Designing a nanobody against a bacterial ribosomal subunit interface protein

The target is a bacterial ribosomal subunit interface protein, or possibly one domain of it. The site spans its N-terminal strand and a neighboring helix that mixes charged and hydrophobic side chains.

Target sequence: MSRLKINFETPQFTADKSLLDYISIKLAKAENYFDNIQSIDVYLKLENAGQIKDKQVDLKLRVPGKTLLASGADKSFEAAYDQAAGGLKKQILKYKERLRVSK

Starting nanobody: QVQLQESGGGLVQAGGSLRLSCAASGSLRNVVVMGWYRQAPGKEREFVAAITRSGLTDYADSVKGRFTISRDNAKNTVYLQMNSLKPEDTAVYYCAVLRRGPTLERYWGQGTQVTVSS

The nanobody is numbered sequentially along its chain. At the start, its CDR2 and framework lie against the target's helix, from Lys17 to Glu31, while CDR3 reaches the strand around Lys5 and Ile6. All structures and binding effects here come from computation, with no measurement behind them. Every substitution is in the nanobody, and each candidate is compared with the working design, meaning the best one so far.

1. The first candidate changes Arg53 to Asp, Thr103 to Ser and Arg106 to Gln. Arg53 in CDR2 presses against the target's like-charged Lys17. In CDR3, Thr103 rests on target Lys5 and Arg106 forms a salt bridge with target Glu31. Taken together, the substitutions appear to favor predicted binding, and this becomes the working design. Asp53 pairs with Lys17, though it also sits near the target's Asp21, while Ser103 and Gln106 make only light contact. Turning a repulsion into an attraction is the likeliest benefit, but none of the three is tested alone.

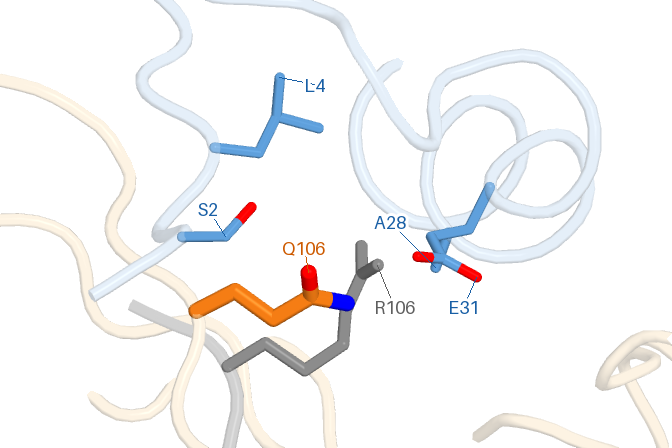
Arg106 to Gln near target Leu4, Ala28 and Glu31, with the old side chain gray, the new one orange and target residues blue. Here and below, any dashes link polar atoms that lie close in one sampled model; a bond that most other predictions lack is treated as absent in the text.

2. Next come Thr52 to Met, Ser103 to Ile and Gln106 to Tyr. Thr52 in CDR2 lies against target Asp21 and Ile25, while the other two skim the strand and Glu31. The combination greatly weakens predicted binding. No reliable pose emerges, so there are no new contacts to read. All three side chains grow, which makes crowding plausible.

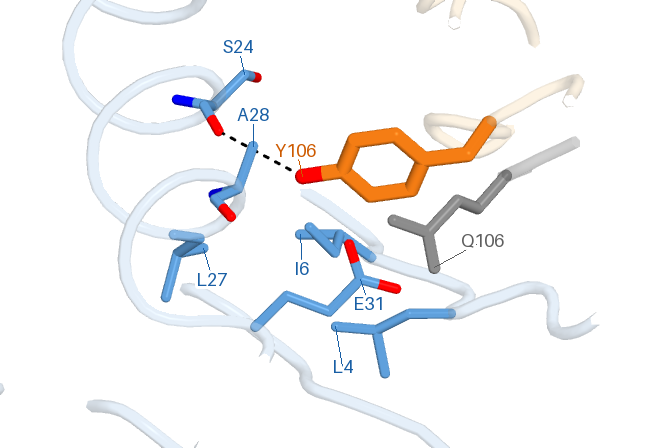
Gln106 to Tyr, with target Leu4, Ile6, Ala28 and Glu31.

3. This candidate stays within CDR2: Thr52 to Tyr, Asp53 to Trp and Leu56 to Ile. Thr52 and Leu56 both touch target Ile25, and Asp53 pairs with Lys17. It seems that this set, placed in the working design, is strongly unfavorable to predicted binding. The nanobody finds no convincing placement. Adjacent aromatics may not fit against the helix, and Trp cannot replace the salt bridge.

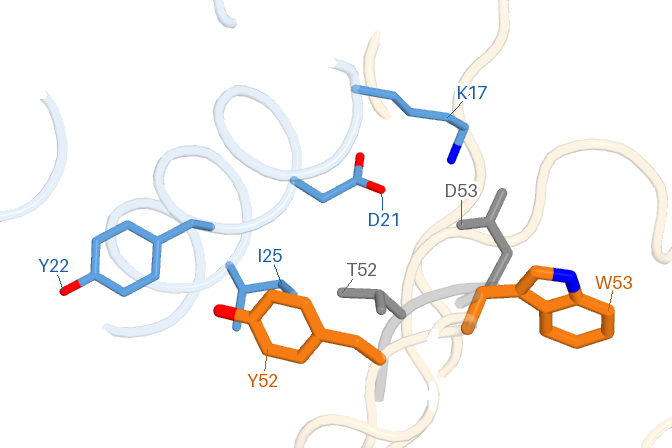
Thr52 to Tyr and Asp53 to Trp beside target Lys17, Asp21, Tyr22 and Ile25.

4. Here the substitutions are Ala50 to Ile, Thr52 to Lys and Leu98 to Gln. Ala50 and Thr52 sit against target Ile25, and Leu98 in CDR3 grazes Ser24 and Ala28. The predicted outcome is a large loss of binding, with no dependable pose. The space around Ile25 may be too tight for larger residues, and Lys and Gln bring polar groups to a partly hydrophobic patch.

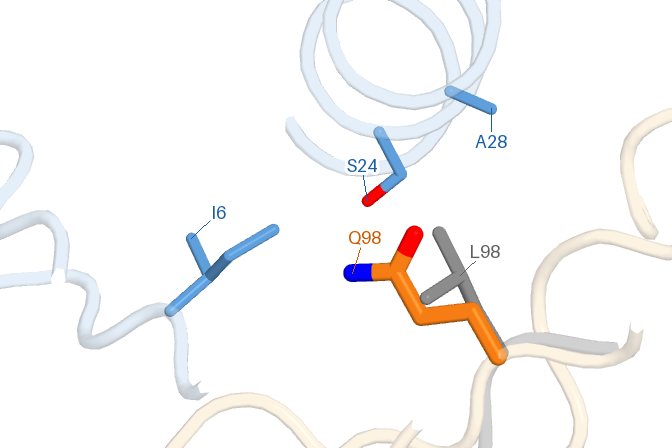
Leu98 to Gln, laid onto the earlier design's pose, near target Ile6, Ser24 and Ala28.

5. Now take Thr52 to Asp, Asp58 to Asn and Tyr59 to Phe. Thr52 touches target Asp21 and Ile25, Asp58 bridges to Lys26 and Lys29, and the backbone of Tyr59 hydrogen-bonds to Lys29. When these are introduced, the modelled complex is much weaker and its pose is uncertain. Size is a poor explanation this time. More likely, Asp52 repels Asp21, or neutral Asn58 leaves the lysines without their partner.

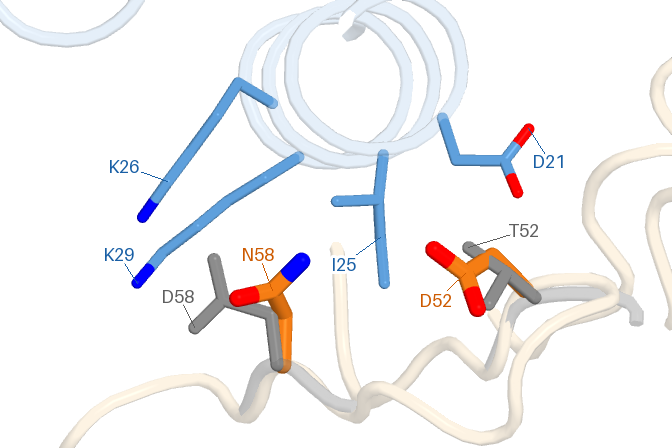
Asp58 to Asn and Thr52 to Asp, laid onto the earlier design's pose, with target Asp21, Ile25, Lys26 and Lys29.

6. This one combines Thr52 to Tyr, Asp58 to Tyr and Leu104 to Ile. The first two positions flank target Ile25, with Asp58 also pairing with Lys26 and Lys29. Leu104 contacts target Ile6 and Phe8 and shares a backbone hydrogen bond with Ile6. As a set, they appear to strongly disfavor predicted binding, and no credible pose forms. The pattern suggests that position 52 wants a small, neutral residue, though losing the acid at 58 could matter as much.

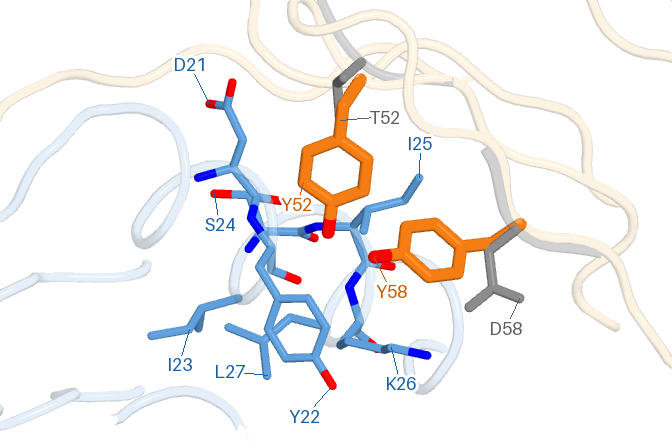
Asp58 to Tyr and Thr52 to Tyr, laid onto the earlier design's pose, along target Asp21 to Leu27.

7. The substitutions are Ser54 to Arg, Leu98 to Ala and Leu104 to Met. Ser54 brushes target Asp21, Leu98 brushes Ser24 and Ala28, and Leu104 lies on Ile6 and Phe8. Together they sharply weaken predicted binding, leaving the placement unresolved. Perhaps the two leucines help fill the space between strand and helix, but Arg54 could also be responsible.

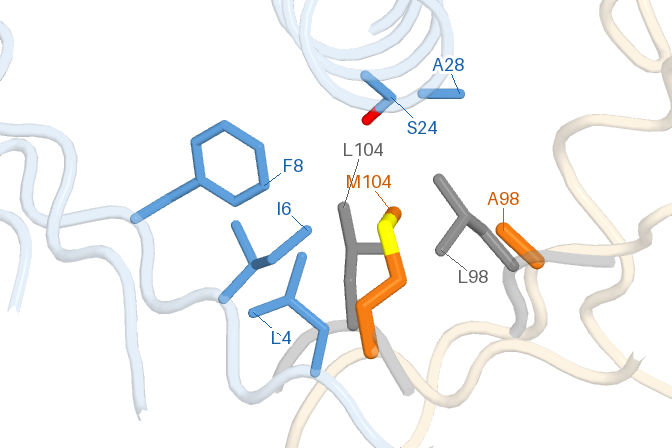
Leu104 to Met and Leu98 to Ala, with target Ile6, Phe8, Ser24 and Ala28.

8. Next are Thr57 to His, Asp58 to Glu and Pro102 to Glu. Thr57 and Pro102 only graze target Ile25 and Asn7 respectively, while Asp58 pairs with Lys26 and Lys29. In the working design, this set seems favorable to predicted binding, and all three are carried forward. Glu58 keeps both salt bridges and now also lies against Lys26, so its extra reach may help. His57 remains peripheral, Glu102 has no lasting contact, and the nanobody's Glu105 settles against target Lys5.

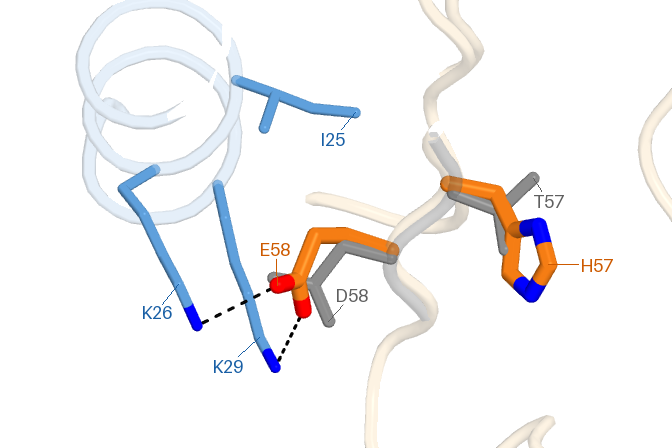
Asp58 to Glu and Thr57 to His near target Ile25, Lys26 and Lys29.

9. This candidate changes His57 to Ile and Glu105 to Arg. His57 is at the edge of target Ile25, and Glu105 forms salt bridges with target Arg3 and Lys5. The outcome is a predicted gain in binding, making this the working design. Ile57 still hardly touches Ile25, and Arg105 lies against Lys5 despite their like charges. The nanobody's Ser103 gains contact with Lys5, and Leu56 shifts from Ile25 to Asp21, while its Glu44 and Gln106 lose polar contacts with target Lys96 and Glu31. The contacts do not readily explain the gain.

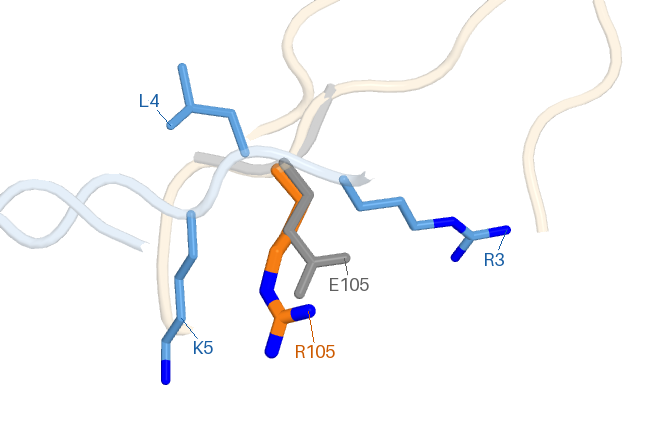
Glu105 to Arg beside target Arg3, Leu4 and Lys5.

10. Here we have Ile57 to Thr, Arg99 to Lys and Arg105 to Glu. Ile57 grazes target Ile25, Arg99 has no regular partner, and Arg105 rests on Lys5. With these introduced, the modelled complex is weaker. Glu105 regains its salt bridge with target Arg3, but the nanobody's Gln106 loses the packing and backbone hydrogen bond it has with target Leu4 in the working design. That strand pairing may be worth more than an exposed salt bridge.

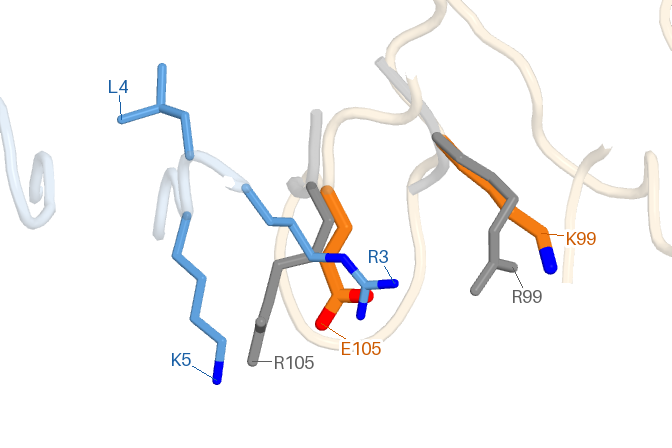
Arg105 to Glu and Arg99 to Lys, with target Arg3, Leu4 and Lys5.

11. The next set is Leu56 to Ile, Arg99 to Lys and Arg100 to Trp. Leu56 touches target Asp21, Arg99 has no steady contact, and Arg100 bridges to Asp21 while sitting near Lys17. Taken together, they appear to disfavor predicted binding by a wide margin. Trp100 reaches target Phe8 and Leu20, and Ile56 moves to Ile25, but the Asp21 salt bridge and Gln106's pairing with target Leu4 disappear. The new hydrophobic contacts apparently do not compensate.

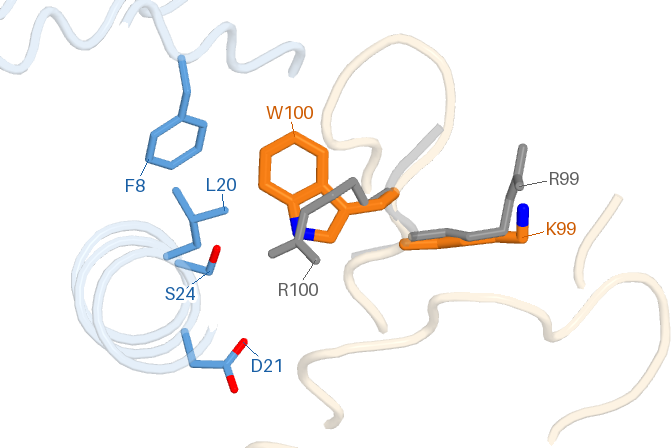
Arg100 to Trp and Arg99 to Lys, with target Phe8, Leu20, Asp21 and Ser24.

12. Now consider Tyr59 to Gln and Gln106 to Met. Both old residues hydrogen-bond through their backbones, Tyr59 to target Lys29 and Gln106 to target Leu4. The pair weakens predicted binding. Met106 keeps the Leu4 bond and adds contact with Glu31, whereas Gln59 loses its bond and only skims Lys29. That points tentatively to position 59, where the aromatic ring may help hold the backbone in place.

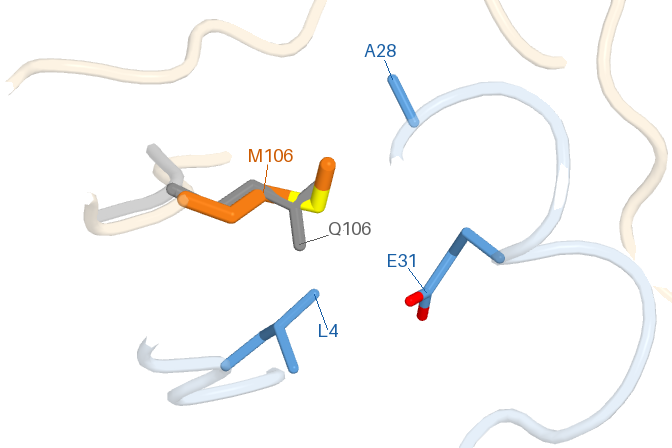
Gln106 to Met among target Leu4, Ala28 and Glu31.

13. This candidate carries Asp53 to Glu, Arg105 to Trp and Tyr107 to Lys. Asp53 pairs with target Lys17, Arg105 lies on Lys5, and Tyr107 brushes Arg3. Placed in the working design, they seem very unfavorable to predicted binding. Glu53 preserves the salt bridge, so suspicion falls on CDR3. Trp105 contacts Arg3 instead of Lys5, Lys107 has no stable partner, and Gln106 comes away from target Leu4.

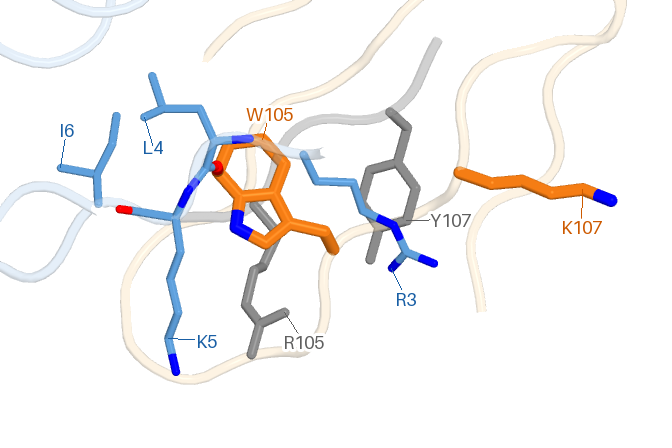
Arg105 to Trp and Tyr107 to Lys along target Arg3 to Ile6.

14. The substitutions here are Leu28 to Thr in CDR1 and Arg99 to Lys in CDR3. Neither old residue has a persistent target contact. The outcome is no real change in predicted binding, and the working design stays. The new residues make no steady contact either. This suggests that Lys99 contributes little to the losses in candidates 10 and 11.

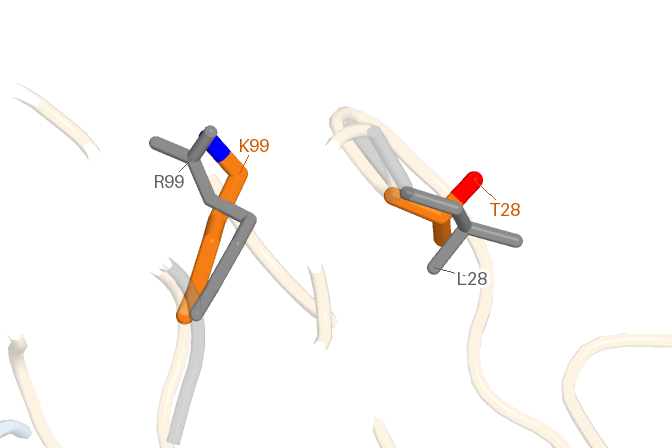
Leu28 to Thr and Arg99 to Lys, with no target residue close enough to draw.

15. Next come Arg105 to Tyr and Tyr107 to Asp. Arg105 lies along target Lys5, and Tyr107 lightly touches Arg3. When both are introduced, the modelled complex is far weaker. Tyr105 only grazes Leu4, Asp107 finds no lasting partner, and Gln106 loses its hold on Leu4, although Ser103 gains a hydrogen bond to target Asn7. Glu, Trp and Tyr at 105 all accompany that loss at Leu4, so Arg may help align the loop with the strand.

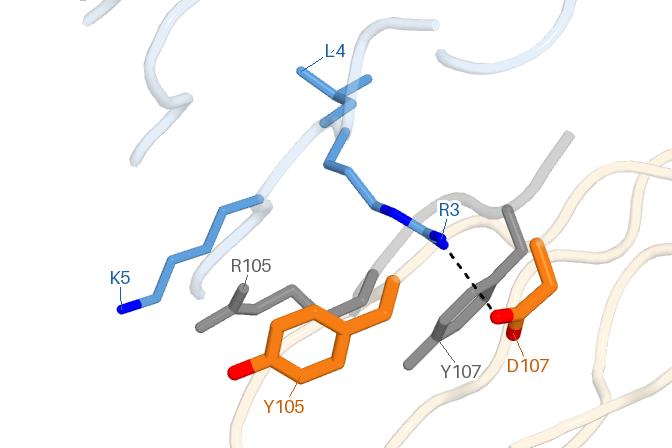
Arg105 to Tyr and Tyr107 to Asp near target Arg3, Leu4 and Lys5.

16. This pair is Ser54 to Lys and Tyr107 to Ala. Ser54 now hydrogen-bonds to target Asp21, while Tyr107 skims Arg3. Together they appear to disfavor predicted binding. Neither new residue keeps a steady contact, and Gln106's backbone bond to target Leu4 is lost. Lys54 forms no salt bridge with Asp21, perhaps because it is too long, and Tyr107 may support CDR3 indirectly.

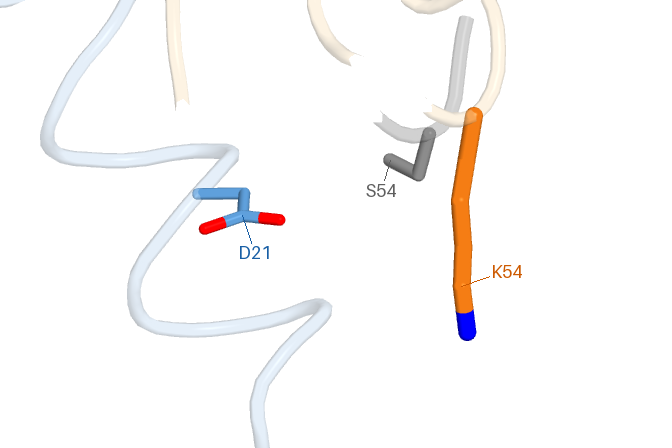
Ser54 to Lys beside target Asp21.

17. Here the substitutions are Leu56 to Phe and Arg100 to Ile. Leu56 rests on target Asp21, and Arg100 forms a salt bridge with it. The combination greatly weakens predicted binding. Phe56 spreads over Asp21, Tyr22 and Ile25, but Ile100 only grazes Phe8 and Ser24, and Gln106 again leaves target Leu4. As in candidate 11, losing Arg100 is a plausible cause, although position 56 changes in both.

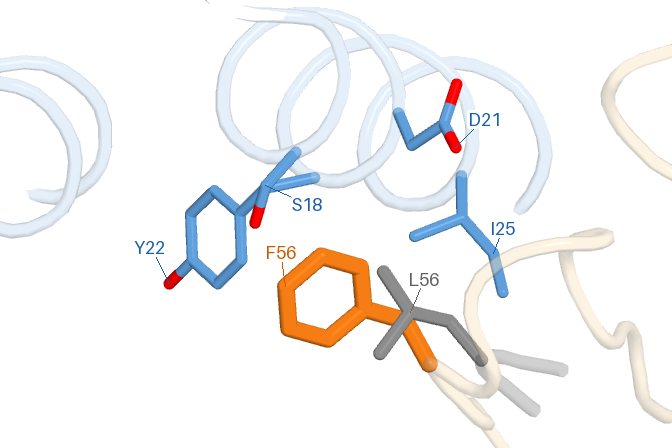
Leu56 to Phe, with target Ser18, Asp21, Tyr22 and Ile25.

The best design overall is candidate 9, which carries Arg53 to Asp, Thr57 to Ile, Asp58 to Glu, Pro102 to Glu, Thr103 to Ser, Glu105 to Arg and Arg106 to Gln. It is predicted to bind far better than the starting nanobody, with moderate confidence in the modelled interface.

Final nanobody: QVQLQESGGGLVQAGGSLRLSCAASGSLRNVVVMGWYRQAPGKEREFVAAITDSGLIEYADSVKGRFTISRDNAKNTVYLQMNSLKPEDTAVYYCAVLRRGESLRQYWGQGTQVTVSS

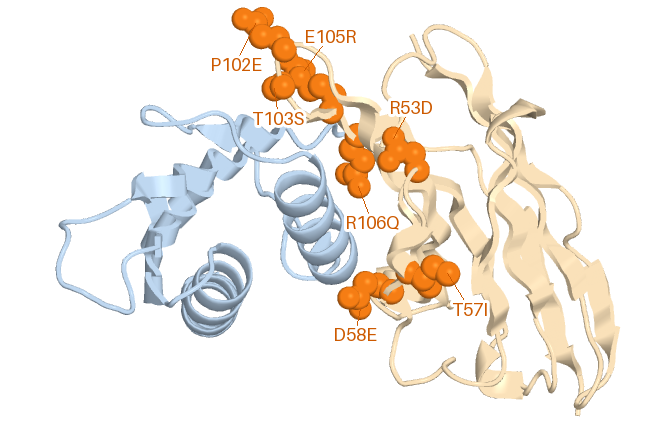
The whole final complex, with the target pale blue, the nanobody pale orange and side chains that differ from the start as orange spheres.

So what does this target want? Since substitutions always come in groups, the preferences at single positions are inferences. Along the helix, the predictions favor matched charges: an acid at nanobody position 53 for target Lys17, Glu58 for Lys26 and Lys29, and Arg100 with a short hydrogen-bonding Ser54 for Asp21. They favor small, neutral Ala50 and Thr52 against target Ile25, and Tyr59 beside Lys29. The framework's Tyr37, Phe47 and Trp108, never varied, cover target Ala28, Lys29 and Glu31.

Along the strand, the predictions favor backbone pairing, with the nanobody's Leu104 on target Ile6 and Gln106 on Leu4, apparently supported by Arg105 and Tyr107. They disfavor bulk or charge at 52, removing the acid at 58, hydrophobic replacements for Arg100, and aromatics at 105. Above all, be wary of a new side-chain contact that costs the backbone pairing with the target's strand.